Minibinder variants against a nucleotidyltransferase

Target nucleotidyltransferase: MSLDITSLKSAIEQLQDALVIYESELARNNPHLQKHLRGASIQAFEFTYELSFKMIRRSLETFFQIDVANMTFNRIIREAYAHQIIGSELLVWQEYRKNRTITSHTYSEKNAQKVFEGTSDFLTEAKYLLSRLQELNKYD

Starting minibinder: SLREAFRRALAGEGGPSAPEILRAFVRRRIAHIASSEDSEDREAWMAHARELLGIVEDLIAEAAQ

Backbone model:
Amino acid sequence: MSLDITSLKSAIEQLQDALVIYESELARNNPHLQKHLRGASIQAFEFTYELSFKMIRRSLETFFQIDVANMTFNRIIREAYAHQIIGSELLVWQEYRKNRTITSHTYSEKNAQKVFEGTSDFLTEAKYLLSRLQELNKYD
Amino acid sequence: SLREAFRRALAGEGGPSAPEILRAFVRRRIAHIASSEDSEDREAWMAHARELLGIVEDLIAEAAQ
């Protein structure tokens, strides 16, 4: 049985591209633009995070026959790590969740910068997840 | 790749300018958000993406003058 990972792949590409563009010479020479590109990167993180967690849940159900309907976030992440679906342990994923929660509240410059600084690490994690799902789909 | 496109634009090797590359990215992001399934934040993401598009369109218009 296989999962449809097309949306996750697209989300990862959007986050990666946003970070590349944020660091571009065009953005560095245009502070107003760069501030909005930081916003785009944060939103790409929000979108990719939601899809990543959704895919984690579905992969546990599809490939490992684990019913996640009544599991807490912590339990789901521990299961995903134990099955090598994700590369980082619970404490790291709790920080990603915390950052996602911050973006759901009124933005402040400090909060925006804090969340933004975590997006590159999350991109690495989301790429690991995608690679694992592609591998699991291959052996269905 | 996007990095390669920006490298070529900065080097003056023809093809789209850096603002035009950015516009293409923002348009792709808008299309992605529009096709996405349910999220409480979808409208906010779209509003911010459209604002960013406006900024980029202004940059392109300025370059054409």
């Amino acid at each position: 049985m296989s999962l449809d990972i097309t949306s996750l792949k697209s989300a990862i590409e959007q986050l990666q591209d946003a970070l590349v563009i944020y660091e571009s010479e065009l953005a560095r020479n245009n502070p107003h633009l760069q501030k909005h590109l930081r916003g785009a990167s944060i939103q790409a993180f929000e979108f990719t995070y939601e899809l990543s967690f959704k895919m984690i849940r579905r992969s546990l159900e599809t490939f490992f026959q684990i019913d996640v309907a009544n599991m807490t976030f912590n339990r789901i992440i521990r299961e995903a790590y134990a099955h090598q679906i994700i590369g980082s342990e619970l404490l790291v994923w709790q920080e990603y969740r915390k950052n996602r929660t911050i973006t759901s509240h009124t933005y402040s410059e400090k909060n925006a910068q804090k969340v933004f600084e975590g997006t590159s690490d999350f991109l690495t994690e989301a790429k690991y997840l995608l690679s694992r799902l592609q591998e699991l789909n291959k052996y269905d | 790749s996007l990095r390669e496109a920006f490298r070529r634009a900065l080097a003056g090797e023809g093809g789209p300018s850096a603002p035009e590359i950015l516009r293409a990215f923002v348009r792709r992001r808008i299309a992605h958000i529009a096709s996405s399934e349910d999220s409480e934040d979808r409208e906010a993401w779209m509003a911010h993406a459209r604002e960013l598009l406006g900024i980029v369109e202004d940059l392109i218009a300025e370059a054409a003058q």

Every structure and binding outcome here is predicted by computation, and none has been measured.

Design 1 applies A18Y+L52V to the starting binder, which is the first reference, meaning the best design so far. Binder A18, in helix 2, rests against target L26, while L52, in helix 3, only grazes target L33, H36, L37 and A40. Would these edits make the binder better?

Prediction: Probably not; it looks far worse, and the reference stays. The binder cannot be placed on the target with confidence, so there are no contacts to interpret. Tyrosine may be too bulky for position 18, but either edit could be responsible.

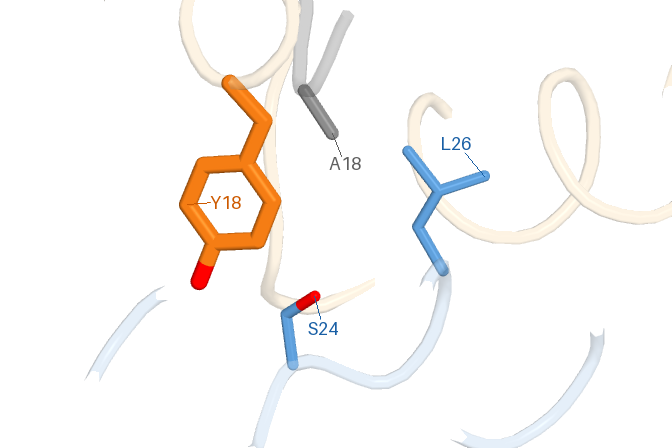
A18Y beside target S24 and L26, with the old side chain gray, the new one orange and target residues blue. Dashes in these pictures mark polar contacts in a single prediction; the text counts only contacts that most of the models share.

Design 2 makes L2V+L10E in helix 1. Binder L2 lies against target D17, V20 and I21, and L10 against target E25. A colleague expects this variant to bind more poorly than the reference. Is that so?

Prediction: No, it is expected to bind more strongly, and both edits carry forward. Binder V2 still meets target D17 and I21. E10 hydrogen-bonds to the backbone of target E25, which may outweigh their like charges, though neither edit is tested alone.

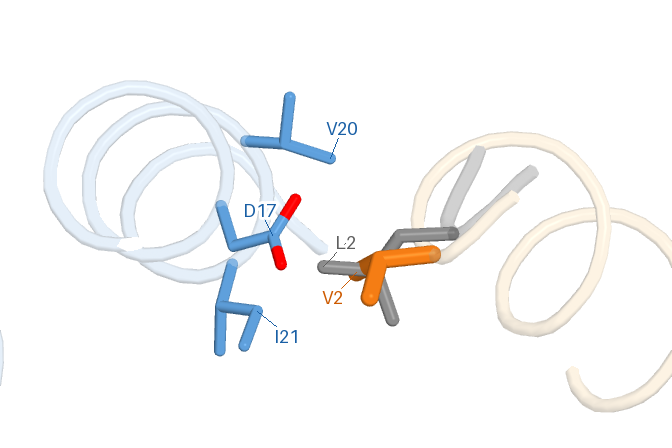
L2V with target D17, V20 and I21.

Design 3 is E37Y+I55Y. Binder E37, in a loop, forms a salt bridge with target K54, and I55, in helix 3, touches target H32 and H36. Suppose someone swaps in both tyrosines. Is that an upgrade for binding?

Prediction: No, more of a wash, so neither is kept. Y37 trades the salt bridge for contact with target Q43 and F47 and a hydrogen bond to target E46, while Y55 keeps the same partners. Binder W45 gains target G39 but stops packing against target E46 and F47, so gains and losses may cancel.

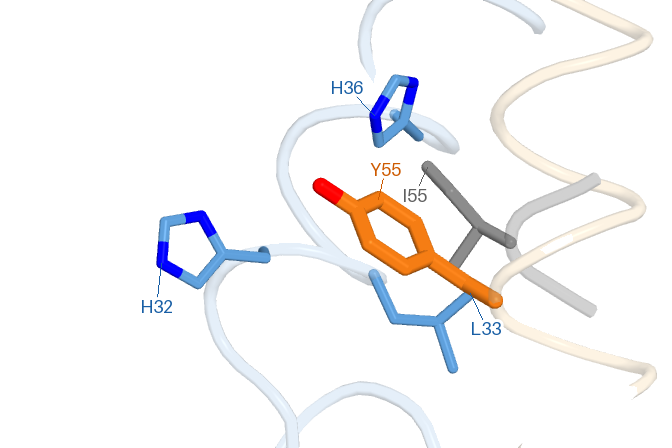
I55Y with target H32, L33 and H36.

Design 4 is A44Y, in helix 3, where the alanine just brushes target Q43. Is this variant worse at binding than the reference?

Prediction: No, they look comparable, and the reference stands. Y44 reaches target Y107. Binder R29 gains packing with target Q43, and W45 gains target I42 and Y107 but loses target F47. A wider footprint apparently need not be a better one.

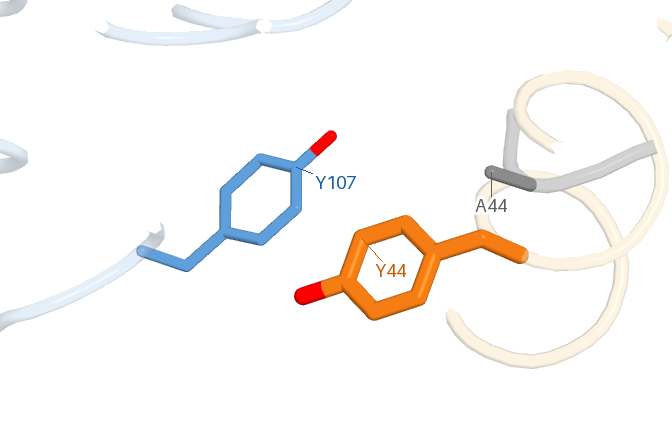
A44Y with target Y107.

Design 5 is R29L+A44Q. Binder R29, in helix 2, lies against target A40 and hydrogen-bonds to target Q43, which binder A44 scarcely reaches. What is the binding outcome?

Prediction: A reduction in modelled binding, so the edits are dropped. L29 only skims target Q14, A40 and Q43, and Q44 finds no lasting partner. Losing the arginine's reach and hydrogen bond seems the likelier cause.

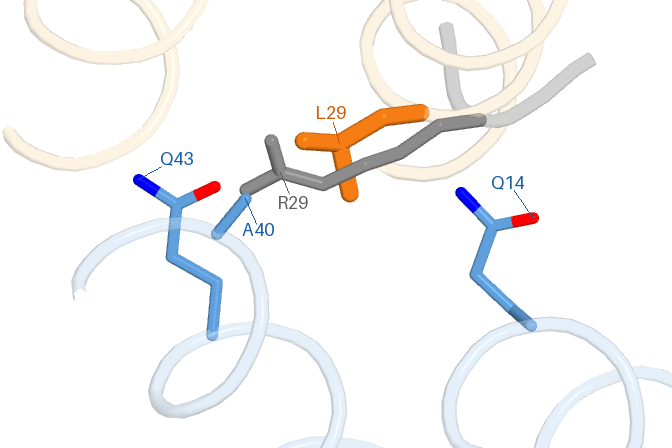
R29L with target Q14, A40 and Q43.

Design 6 makes F25Q+R29S in helix 2. Binder F25 covers target D17, A18 and I21, and R29 engages target A40 and Q43. Would this pair improve the binder?

Prediction: Probably not; it looks worse and is set aside. Q25 keeps only target I21, and S29 has no stable contact. Binder L22 and L52 pick up target L37, but that presumably cannot replace the surface covered by two large side chains.

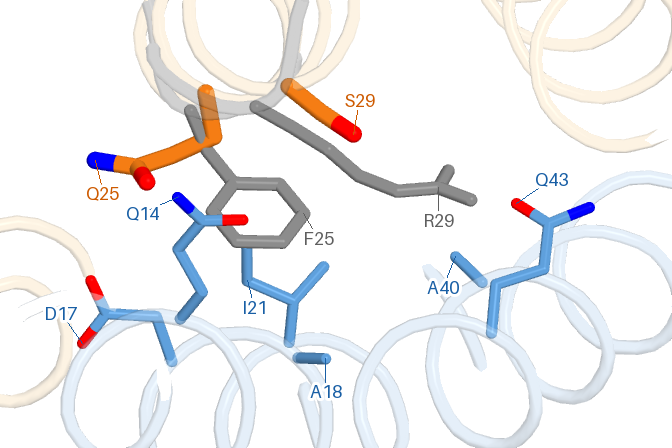
F25Q+R29S with target Q14, D17, A18, I21, A40 and Q43.

Design 7 makes W45V+H48S in helix 3. Binder W45 lies across target Q43, E46 and F47 and hydrogen-bonds to that glutamate. H48 sits against target H36, G39, A40 and Q43 and bonds to the target H36 backbone. Is a colleague justified in expecting weaker binding?

Prediction: Yes, computed binding is weaker, and the reference holds. V45 retains only target Q43, and S48 hardly reaches target H36. Both hydrogen bonds and most of the two rings' packing disappear, which probably explains the decline.

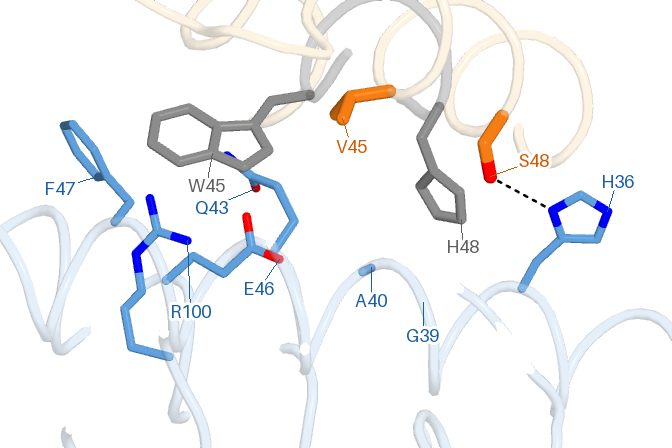
W45V+H48S with target H36, G39, A40, Q43, E46, F47 and R100.

Design 8 is R3F+E10W, in helix 1. Binder R3 touches target V20, while E10 leans on target E25 and bonds to its backbone. Suppose both aromatics go in. Would that upgrade binding?

Prediction: No, it is a predicted downgrade and is not kept. F3 and W10 touch the same partners, but the backbone hydrogen bond is gone. The rings reach nothing new, and they may suit this region less well than charged side chains do.

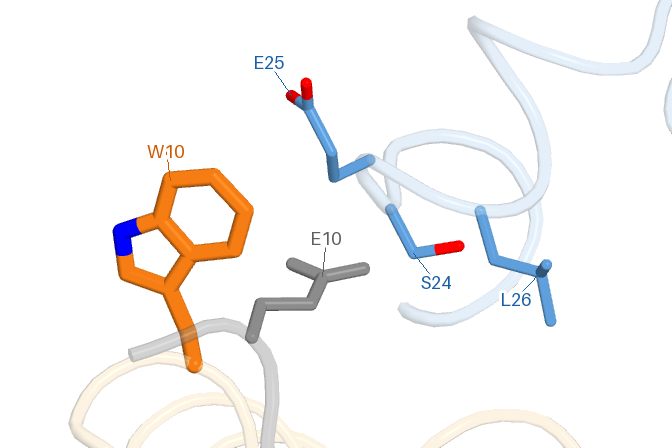
E10W with target S24, E25 and L26.

Design 9 is F6L+W45Y. Binder F6, in helix 1, contacts target I21, S24 and L26, and W45 spans target Q43, E46 and F47. Does this variant bind worse than the reference?

Prediction: No, it is modelled as better and becomes the reference. L6 settles against target V20, I21 and S24. Y45 keeps target Q43 and F47 and the hydrogen bond to target E46, since tyrosine, like tryptophan, combines a ring with a donor. The smaller side chains may fit more easily, but their effects cannot be separated.

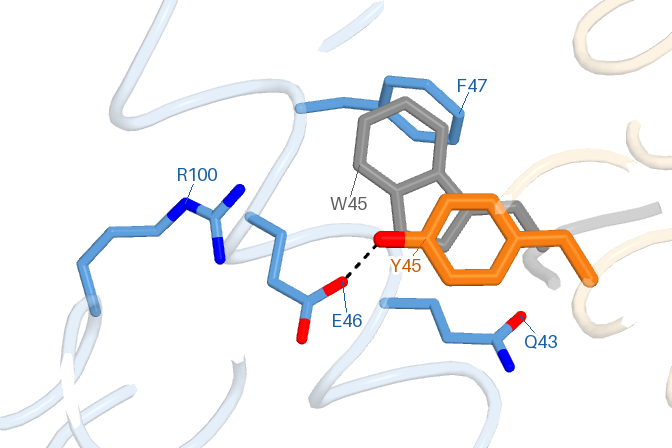
W45Y with target Q43, E46, F47 and R100.

Design 10 is L59M, late in helix 3, where the leucine touches target L26. What does this do to binding?

Prediction: No meaningful shift is expected, and leucine stays. M59 reaches target L33 as well as L26, while binder I55 loses target H32. One hydrophobic side chain seems to serve about as well as the other.

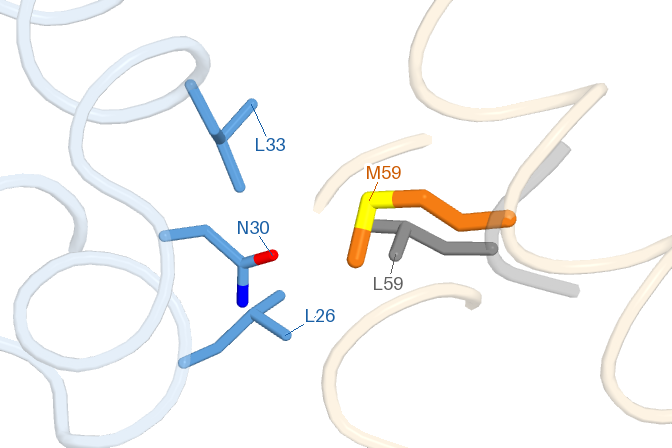
L59M with target L26, N30 and L33.

Design 11 is A18T+R29F. Binder A18 meets target L26, and R29 touches target A40 and bonds to target Q43. Would these edits make a better binder?

Prediction: Probably not; it looks unchanged, and the reference remains. T18 keeps target L26, while F29 spreads over target A40, Q43, A44 and F47. Broad aromatic packing may make up for the lost hydrogen bond, as the smaller leucine and serine apparently cannot.

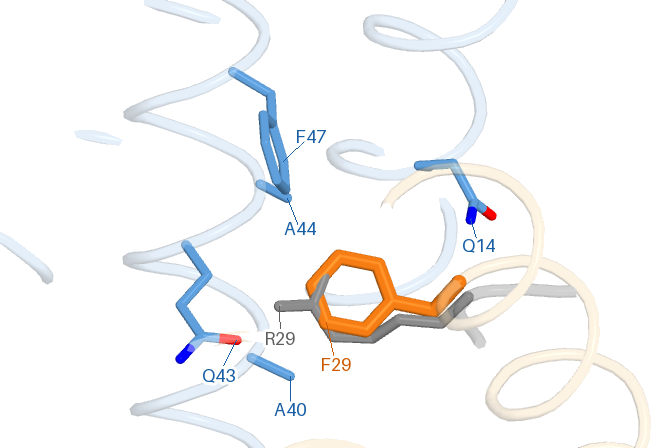
R29F with target Q14, A40, Q43, A44 and F47.

Design 12 is V2Y+L52T. Binder V2 rests on target D17 and I21, and L52 lightly touches target L33, H36 and L37. A colleague suspects poorer binding than the reference. Does that hold?

Prediction: No, predicted binding is comparable, and neither edit is retained. Y2 keeps both partners, and T52 touches and hydrogen-bonds to target H36. Binder L6 loses target V20, perhaps offsetting that gain.

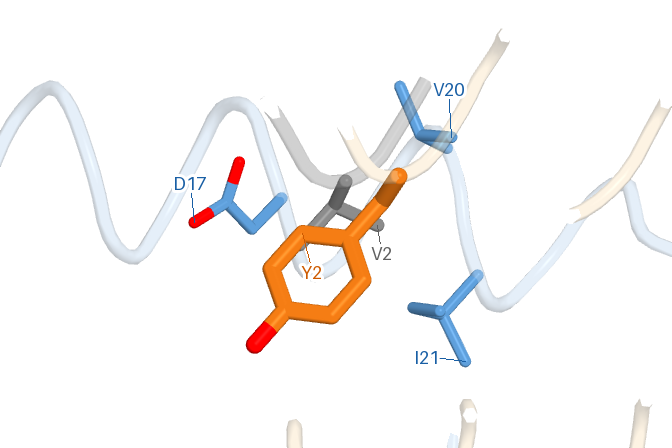
V2Y with target D17, V20 and I21.

Design 13 is H48W. The binder's histidine nestles against target H36, G39 and A40 and bonds to the target H36 backbone. Suppose tryptophan takes its place. Is that an upgrade?

Prediction: No, a downgrade in modelled binding, so histidine stays. W48 keeps the backbone bond and target H36 and G39, exchanging target A40 for Q43. These similar contacts do not explain the drop, though the larger ring may fit awkwardly so close to the target helix.

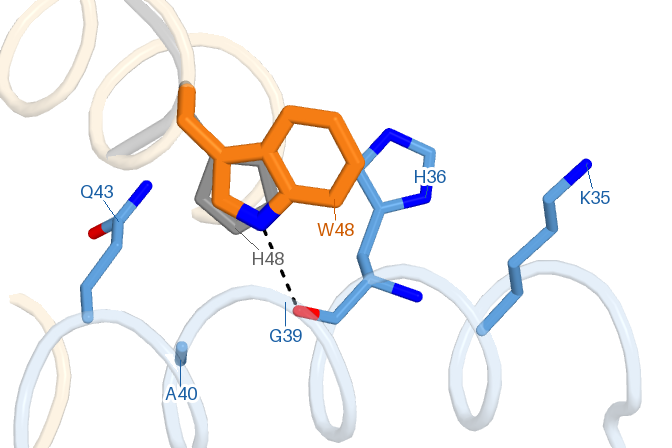
H48W with target K35, H36, G39, A40 and Q43.

Design 14 makes R29K+I33Q in helix 2. Binder R29 engages target A40 and Q43, whereas I33 has no consistent partner. Is this variant worse at binding than the reference?

Prediction: No, they appear comparable, and the reference is unchanged. K29 keeps the hydrogen bond to target Q43, Q33 grazes target F47, and binder H48 gains a hydrogen bond to target H36. Lysine, also long and positive, seems able to stand in for arginine.

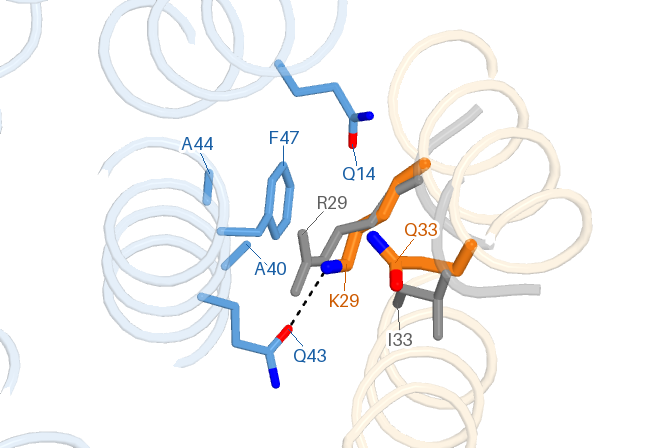
R29K+I33Q with target Q14, A40, Q43, A44 and F47.

Design 15 is I33H alone, replacing that same isoleucine, which makes no lasting contact with the target. What is the outcome for binding?

Prediction: An improvement in computed binding, and this becomes the reference. Binder H33 lies against target F47, and the meeting of two rings plausibly helps. Its neighbours may contribute too: binder R29 now bonds to the backbone of target A40, and binder H32 bonds to target S10 and touches target A11. Binder I55 loses target H32.

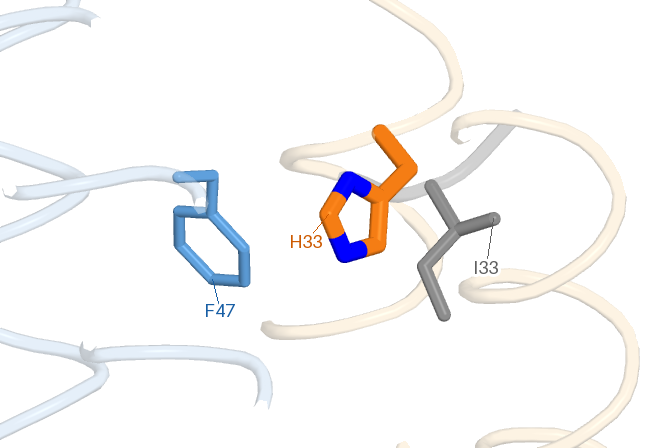
I33H with target F47.

Design 16 is H48Q+L59N. In this reference, binder H48 contacts target A40 and Q43, and L59 skims target N30 and L33. Would the two amides make the binder better?

Prediction: Probably not; it looks far worse and is dropped. Q48 touches and hydrogen-bonds to target Q43 but loses target A40, N59 brushes target N30, and binder F25 gains target Q14. Losing the histidine ring or the hydrophobic leucine may matter, though the contacts hardly account for so large a fall.

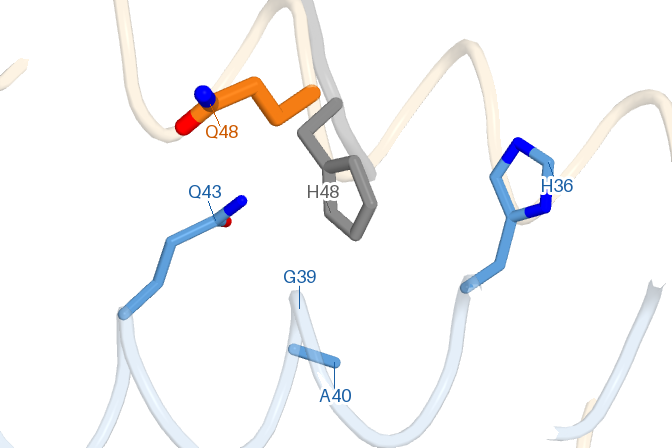
H48Q with target H36, G39, A40 and Q43.

Design 17 is H33Y+L52Y. Binder H33 leans on target F47, and L52 sits at the edge of contact with target L33, H36, L37 and A40. Is it true, as a colleague thinks, that this variant binds more poorly?

Prediction: Yes, predicted binding is far weaker, and the reference stays. Y33 keeps target F47, and Y52 presses on target H36, L37 and A40. Among other shifts, binder R29 exchanges its bonds to target Q14 and A40 for one to target Q43. Extra bulk may wedge the helices out of position, but neither tyrosine can be singled out.

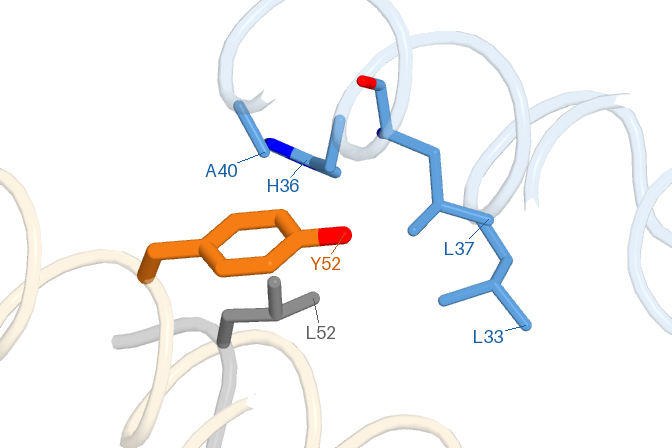
L52Y with target L33, H36, L37 and A40.

Design 18 is H32L+I55K. Binder H32, in helix 2, contacts target S10, A11, Q14 and F47 and hydrogen-bonds to the serine, while I55 touches target H36. Suppose both are swapped. Would binding get an upgrade?

Prediction: No, it looks like a wash, and the edits are left behind. L32 keeps target S10, Q14 and F47 without the bond, and K55 keeps target H36. Binder R29 again moves its bonding to target Q43, and binder F25 and L52 gain target Q14 and H36 respectively. Packing at position 32 may matter more than its hydrogen bond.

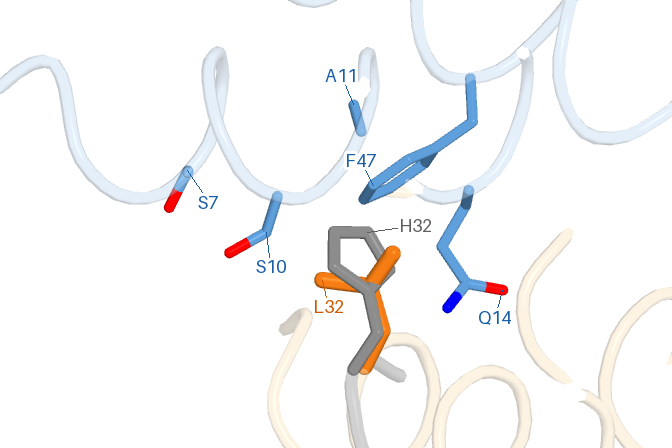
H32L with target S7, S10, A11, Q14 and F47.

Design 19 is L6N+F25V. Binder L6 covers target V20, I21 and S24, and F25 covers target D17, A18 and I21. Is this variant a worse binder than the reference?

Prediction: Yes, it is expected to be far worse and is not kept. No reliable bound arrangement emerges. Both edits remove hydrophobic surface around target I21, which may undo that patch or loosen the binder's own fold.

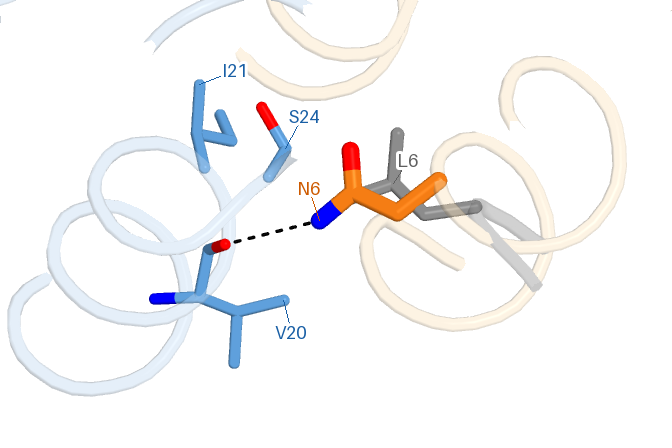
L6N with target V20, I21 and S24.

The best overall is design 15, which carries L2V+F6L+L10E+I33H+W45Y. It is predicted to bind far better than the start, with a confidently modelled interface.

Its sequence: SVREALRRAEAGEGGPSAPEILRAFVRRRIAHHASSEDSEDREAYMAHARELLGIVEDLIAEAAQ

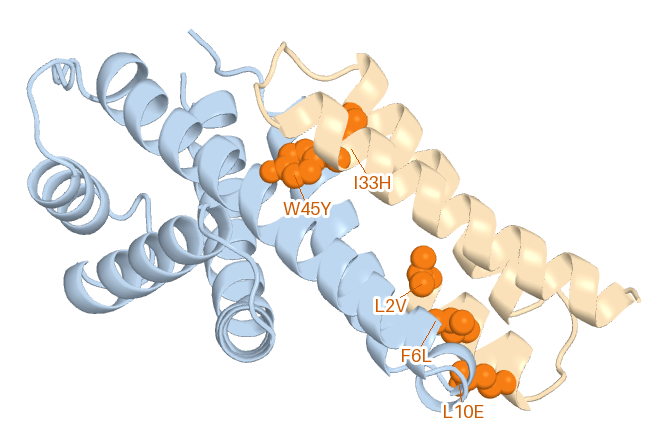
The whole final complex, with the target pale blue, the binder pale orange and side chains that differ from the start as orange spheres.

For this target, the predictions favor hydrophobic cover over target V20 and I21, supplied by binder V2, L6, L22 and F25. Nearby, they favor a small residue at binder position 18 against target L26, and a glutamate at position 10 that bonds to the target E25 backbone.

Around target Q43 and F47, they favor a long or aromatic side chain at binder position 29, histidine or leucine at 32, histidines at 33 and 48, and a ring at 45 that can donate a hydrogen bond to target E46. The preferences at 33 and 48 have support from single edits, while the others rest on pairs. Binder R28, E37 and D41 form modelled salt bridges with target D17, K54 and R100 respectively, though none is tested alone.

The predictions disfavor designs that cut binder positions 25, 29 or 45 down to small side chains, replace H48, put tyrosine at 18 or 52, put asparagine at 6 or 59, or place aromatics at both 3 and 10. Added contacts alone often leave predicted binding no better, so a side chain's fit appears to count for more than its size.